The starting design was a 117-residue nanobody modelled against a DUF6527 family protein from Bradyrhizobium, which it met with all three CDRs and part of its framework. All structures and effects on binding described here came from computer prediction, not from measurement.

Target: MKNWVRQLLEAIGWIPRTELVAVISEDHPDQASLSPGVLHVVGGKDYQKWAYLKCPCKCGAVIMLSLATTRRPNWEVAVDWLNRPTVRPSVWQTDGCYSHFWINEGHVKWVKDTGTRPPLKNFYA

Starting nanobody: QVQLQESGGGLVQPGGSLRLSCAASGSIFFVYGMGWYRQAPGKQREPVAISYRLSPPEYAEPVKGRFTISRDNAQNKVYLQMNSLKPEDTAVYYCWLRYRYTPEESWGQGTQVTVSS

Modelled complex:
Amino acid sequence: MKNWVRQLLEAIGWIPRTELVAVISEDHPDQASLSPGVLHVVGGKDYQKWAYLKCPCKCGAVIMLSLATTRRPNWEVAVDWLNRPTVRPSVWQTDGCYSHFWINEGHVKWVKDTGTRPPLKNFYA
Amino acid sequence: QVQLQESGGGLVQPGGSLRLSCAASGSIFFVYGMGWYRQAPGKQREPVAISYRLSPPEYAEPVKGRFTISRDNAQNKVYLQMNSLKPEDTAVYYCWLRYRYTPEESWGQGTQVTVSS
């Protein structure tokens, strides 16, 4: 029901087209068959462990994010009533394509430095 | 949290060698790079050698040809072989780690290297 409601709202132009839809299951996805436009949350009723998605830049990379609060780095995923994920903080591919983006209510918001290698920390005063 | 512990520092004569080790504890799932920075007295901390996941290692110009970085992924360690040491290499050497998917970094406590002239 939630997915068809979202698709209807998109079709009539009430909301913009959703780029990422959340799917929640206790099983890890088959990474080779992971669908573009899906953010797979590994979790259950009261917990989240991992988030998987294909990189939105379409480079083919699979991104695996830890949602565990006890480990670093970690992320948080909120899924709304339309199955649209919000991810915090941003994601920056530190090798490969160097994509840098936010995920807000199922939409990818690209950061200006996307595609540039993350700089090494430099301790200038 | 990943904790980094350096070892192998000490006092050495010019022209000597030291091997620094850094042991990482905790989950090291998403490492982009590991390496070494150094800070000499009165100077800012600077990169020395960086080992990347997918790219060749990088070295600061003053240490090229003298220092070699290597990793032991099975034991979660990174090493810095320092040969032909000079007095200007005297500094506190810090182990450094950057995670994948984020610019977040972790630092060790530092180990003193002193090259006495």
């Amino acid at each position: 029901m939630k997915n068809w409601v979202r698709q209807l709202l998109e079709a009539i132009g009430w909301i913009p087209r959703t780029e990422l839809v959340a799917v929640i299951s206790e099983d890890h996805p088959d990474q080779a068959s992971l669908s573009p436009g899906v953010l797979h949350v590994v979790g259950g009723k009261d917990y989240q462990k991992w988030a998987y998605l294909k990189c939105p830049c379409k480079c083919g990379a699979v991104i695996m994010l830890s949602l565990a609060t006890t480990r670093r780095p970690n992320w948080e995923v909120a899924v709304d009533w339309l199955n649209r994920p919000t991810v915090r903080p941003s994601v920056w591919q530190t090798d490969g394509c160097y994509s840098h983006f936010w995920i807000n209510e199922g939409h990818v918001k690209w950061v200006k430095d996307t595609g540039t290698r993350p700089p090494l920390k430099n301790f200038y005063a | 949290q990943v904790q980094l512990q350096e070892s192998g520092g000490g006092l050495v004569q010019p022209g000597g060698s030291l091997r620094l080790s850094c042991a990482a504890s905790g989950s090291i799932f998403f490492v982009y790079g590991m390496g070494w920075y150094r800070q000499a007295p009165g100077k800012q901390r600077e990169p020395v050698a960086i080992s990347y996941r997918l790219s060749p290692p990088e070295y600061a110009e003053p240490v090229k040809g003298r220092f070699t970085i290597s990793r032991d992924n099975a034991q979660n360690k990174v090493y810095l072989q320092m040969n032909s040491l000079k007095p200007e290499d005297t500094a506190v050497y810090y182990c450094w780690l950057r995670y994948r998917y984020t610019p977040e970094e972790s630092w060790g406590q530092g180990t003193q290297v002193t090259v006495s002239s």

Residues are numbered sequentially along each chain, not by an antibody scheme. In CDR3, Y101 lay against target I63, L65 and W75 and paired its backbone with that of target W92, while E104 formed a salt bridge with target R72. In CDR1, F29 and F30 covered target W50, and CDR2 faced target D95 and R117. Framework residues Q44, R45 and W107 gathered around F123, near the target's C terminus. Each variant was built on the best design so far, the incumbent, and compared with it.

Y99I, in CDR3, was predicted to bind far more weakly. The tyrosine had rested on target R72 and P73, whereas the variant could not be placed reliably. A flat ring may suit that surface better than a short, branched side chain.

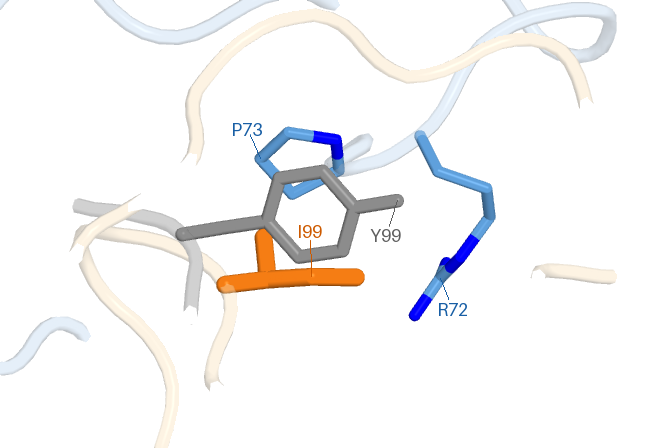
Y99I beside target R72 and P73, with the old side chain gray, the new one orange and target residues blue. Throughout, dashed lines are the polar contacts of just the one model drawn; the text follows the consensus of the predictions, so the two can differ.

Combining F30V in CDR1 with R100K and Y101H in CDR3 gave a variant predicted to bind far worse. F30 had covered target W50 and M64, Y101 had occupied the hydrophobic patch around target L65, and R100 had only grazed the target. Shrinking both aromatic side chains may have cost nonpolar contact, but no dependable pose emerged and no one mutation could be blamed.

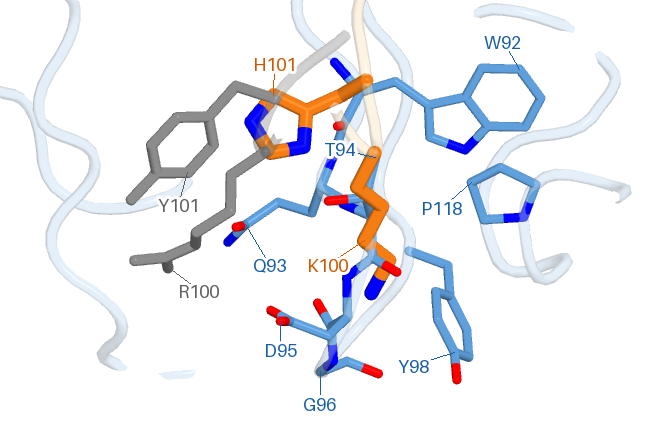
Y101H and R100K, with the variant laid onto the earlier design's pose, near target W92, Q93, T94 and D95.

With F30L in CDR1 and W96I and E104Y in CDR3, the nanobody was predicted to bind more weakly. The pose shifted, and residue 30 moved from target W50 and M64 to P73 and W75. I96 lost the tryptophan's contact with target L120, and Y104 traded the salt bridge to target R72 for packing against target K121 and F123. Framework Q44 and R45 also came away from target F123. Any of these changes could have contributed.

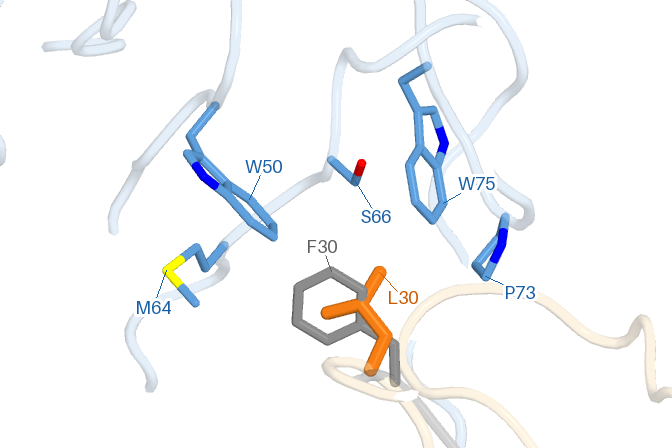
F30L among target W50, M64, S66, P73 and W75.

The CDR1 mutation Y32N was predicted to make the nanobody bind far more tightly, and this variant became the incumbent. The tyrosine had lain on target T94 and D95 and hydrogen-bonded to target R117. Asparagine instead hydrogen-bonded to the backbone and side chain of T94, while binder R98 gained packing against target T94 and P118. The small amide probably let this polar target loop settle closer to the nanobody.

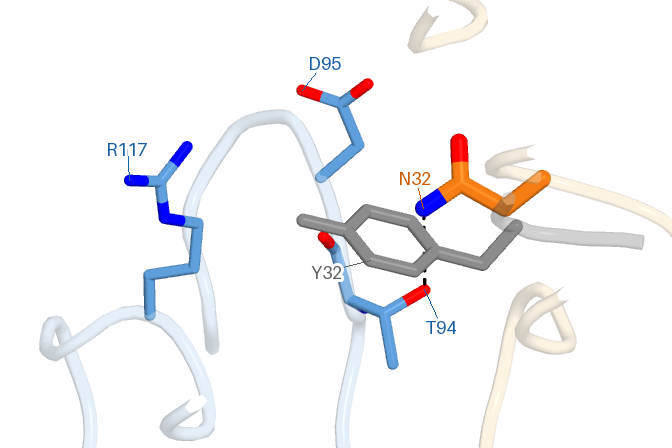
Y32N with target T94, D95 and R117.

On that background, Y101Q in CDR3 left predicted binding about the same. Glutamine gave up the ring's contacts with target I63, M64 and Q93, but still reached target L65 and W75 and kept the backbone bond to target W92. The ring itself therefore seemed dispensable. With no gain, the mutation was not carried forward.

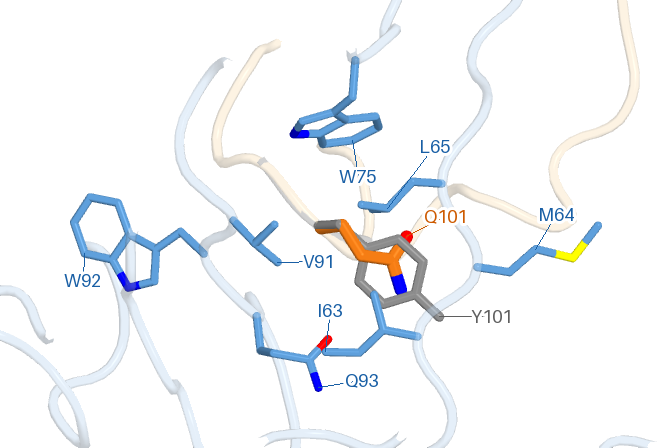
Y101Q with target I63, M64, L65, W75 and W92.

Y99F, also in CDR3, was predicted to bind about as well as the incumbent, which stayed in place. Phenylalanine preserved the packing on target P73 and the hydrogen bond from its own backbone to target T94. Taken with the earlier Y99I, this suggested that the ring mattered here and the hydroxyl did not.

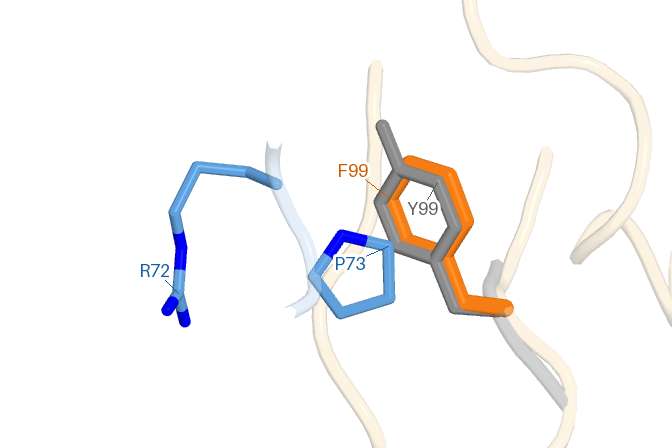
Y99F next to target R72 and P73.

Tried alone, F30L in CDR1 made little difference to predicted binding and was not kept. Phenylalanine had touched target W50, S66 and P73, and leucine retained only P73. This tolerance hinted that W96I or E104Y had hurt the earlier variant containing F30L, although that one had been built before Y32N.

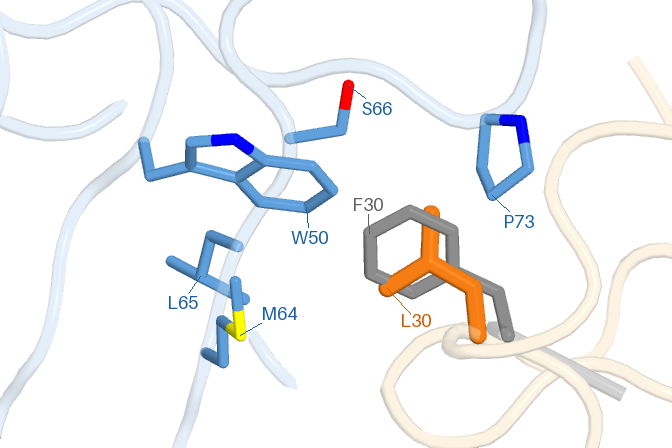
F30L near target W50, S66 and P73.

A variant carrying Y52R and R53Y in CDR2 and T102Y in CDR3 was predicted to bind worse. Y52 had packed against target R117, so arginine there brought like charges together, a plausible source of the loss. Residue 53 only brushed target D95 in either form. Y102 kept the threonine's contacts with target P73, W75 and W92 and added target P89. The separate effects were not resolved.

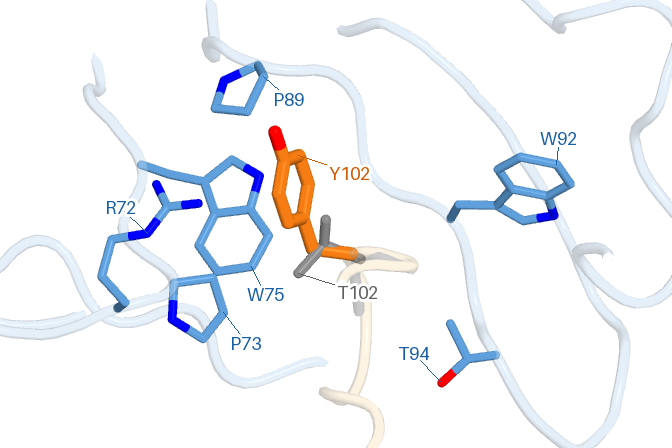
T102Y with target P73, W75, P89 and W92.

Predicted binding was essentially unchanged by P103L in CDR3, so proline stayed. Leucine sat against target W92 and P118 just as proline had, suggesting that another nonpolar side chain could do the same job without the rigid ring.

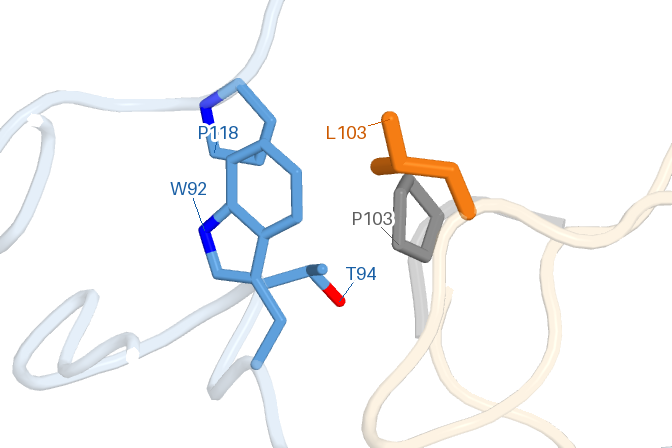
P103L beside target W92, T94 and P118.

L54H in CDR2, together with Y101L and P103M in CDR3, was predicted to bind more weakly. L54 had packed against target D95 and hydrogen-bonded to it through the backbone, but histidine scarcely reached it. L101 kept the bond to target W92 while losing target M64 and L65, and M103 retained the proline's contacts. The losses at D95 and at L65, which Q101 had still touched, were both possible causes.

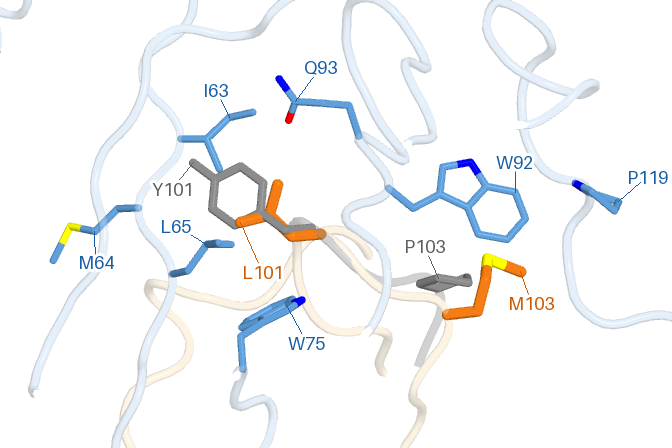
Y101L and P103M with target I63, M64, L65, W75 and W92.

The CDR3 variant R98K was predicted to bind far worse. Arginine had lain along target T94, P118 and L120 and hydrogen-bonded to the backbone of target P118 and P119. Lysine kept only the bond to P119. Since the charge was unchanged, the likely difference was arginine's broad, flat guanidinium group, which can pack against a surface while donating hydrogen bonds in several directions.

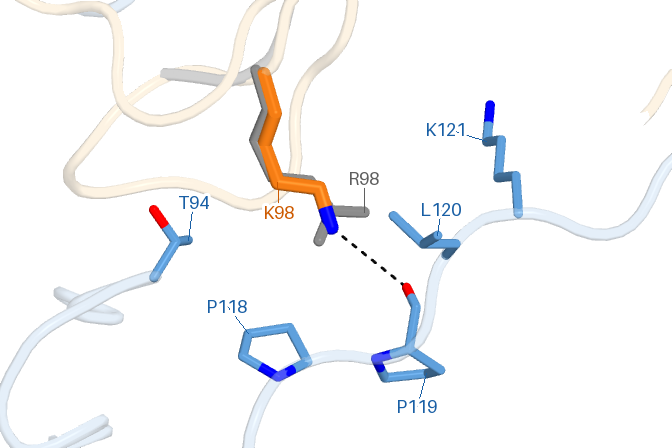
R98K with target T94, P118, P119 and L120.

S55A in CDR2 with R100K and P103T in CDR3 was predicted to bind about as tightly as the incumbent and did not replace it. A55 lost the serine's hydrogen bond to target D95, K100 lost backbone bonding to target T94, and T103 held target W92 but not P118. New contacts may have compensated, including a bond from the backbone of binder Y101 to target T94.

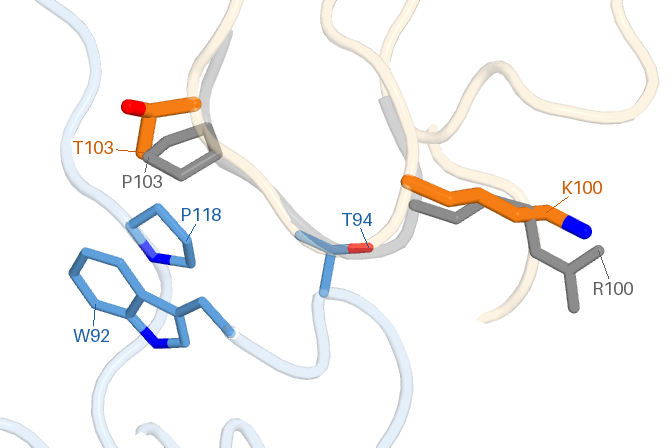
P103T and R100K near target W92, T94 and P118.

R53K and E58T in CDR2, combined with Y99F in CDR3, gave a variant predicted to bind better, and it became the incumbent. K53 hydrogen-bonded through its backbone to target D95, which the arginine had only skimmed. T58 gave up the glutamate's salt bridge with target R117, and F99 kept the tyrosine's contacts. Elsewhere, binder F29 gained target W50 and binder F30 gained target W75. Y99F alone had been neutral, which pointed toward the CDR2 mutations or the combination, without singling out either R53K or E58T.

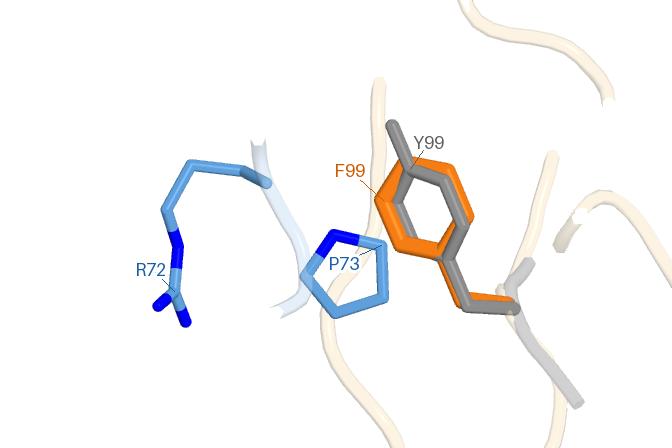
Y99F with target R72 and P73.

With N32D in CDR1, the nanobody was predicted to bind far more weakly. In the incumbent, N32 by now made only glancing contact with target T94 and D95. Aspartate packed against both and hydrogen-bonded to T94, but it also set a negative charge beside D95. Repulsion probably outweighed the added contact, given how similar the two side chains are in shape.

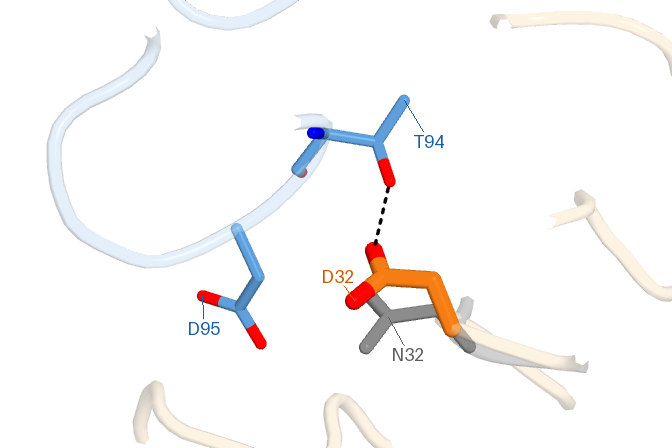
N32D beside target T94 and D95.

Y52Q in CDR2 with Y101L and P103A in CDR3 was predicted to bind far worse. The original residues had packed against target R117, the patch around target L65, and target W92 and P118, respectively. Trimming them all at once may have removed too much contact surface, but the modelled pose was too uncertain to show what had happened.

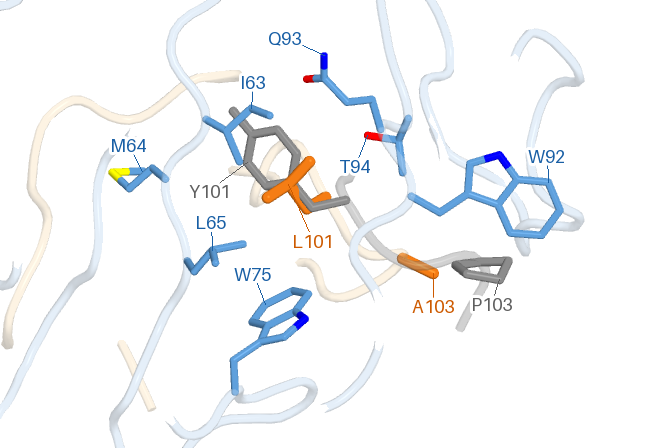
Y101L and P103A with target I63, L65, W75 and W92.

T102A, in CDR3, was predicted to bind worse. Alanine kept the packing on target P73 and W75 and the backbone bond to target W92, so its own contacts did not explain the result. The effect may have been indirect, as binder F30 lost touch with target L65, P73 and W75.

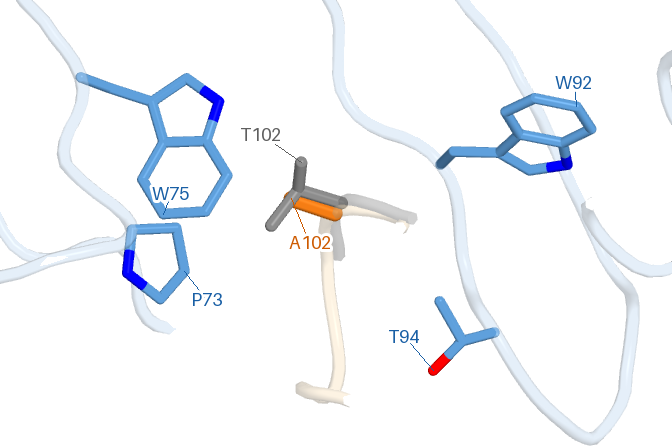
T102A with target P73, W75, W92 and T94.

The best design overall carried Y32N, R53K, E58T and Y99F. It was predicted to bind far more tightly than the starting nanobody, and its interface was modelled with confidence.

Final nanobody: QVQLQESGGGLVQPGGSLRLSCAASGSIFFVNGMGWYRQAPGKQREPVAISYKLSPPTYAEPVKGRFTISRDNAQNKVYLQMNSLKPEDTAVYYCWLRFRYTPEESWGQGTQVTVSS

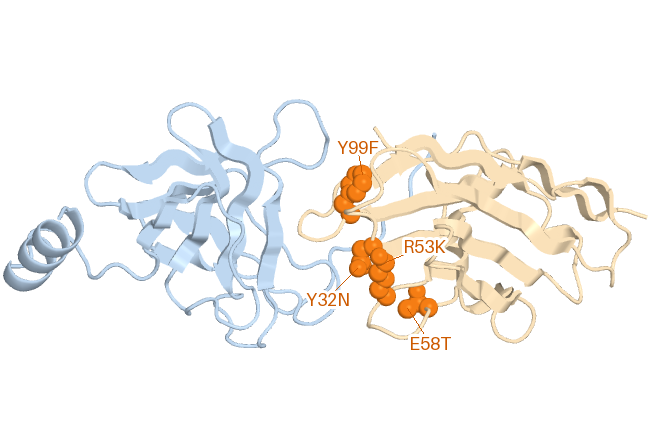
The whole final complex, with the target pale blue, the binder pale orange and the side chains that differ from the start as orange spheres.

Against this target, the predictions favored a CDR3 that paired its backbone with target W92 at binder positions 101 and 102. Around that pairing they favored arginine at 98 against the backbone of target P118 and P119, an aromatic ring at 99 on target P73, and threonine over alanine at 102. A small, neutral amide at binder position 32 suited the target loop containing T94 and D95. The best model also held target D95 with binder residues 53 to 55, target R117 with binder Y52, target L120 with binder W96, and target F123 with the framework. Leucine at binder position 30 or 103 and glutamine at 101 were each tolerated alone. The predictions argued against isoleucine at 99, lysine at 98 and a negative charge at 32. Less certainly, since the evidence came from combined mutations, they also disfavored a positive charge at 52 beside target R117 and shrinking several packing side chains at once.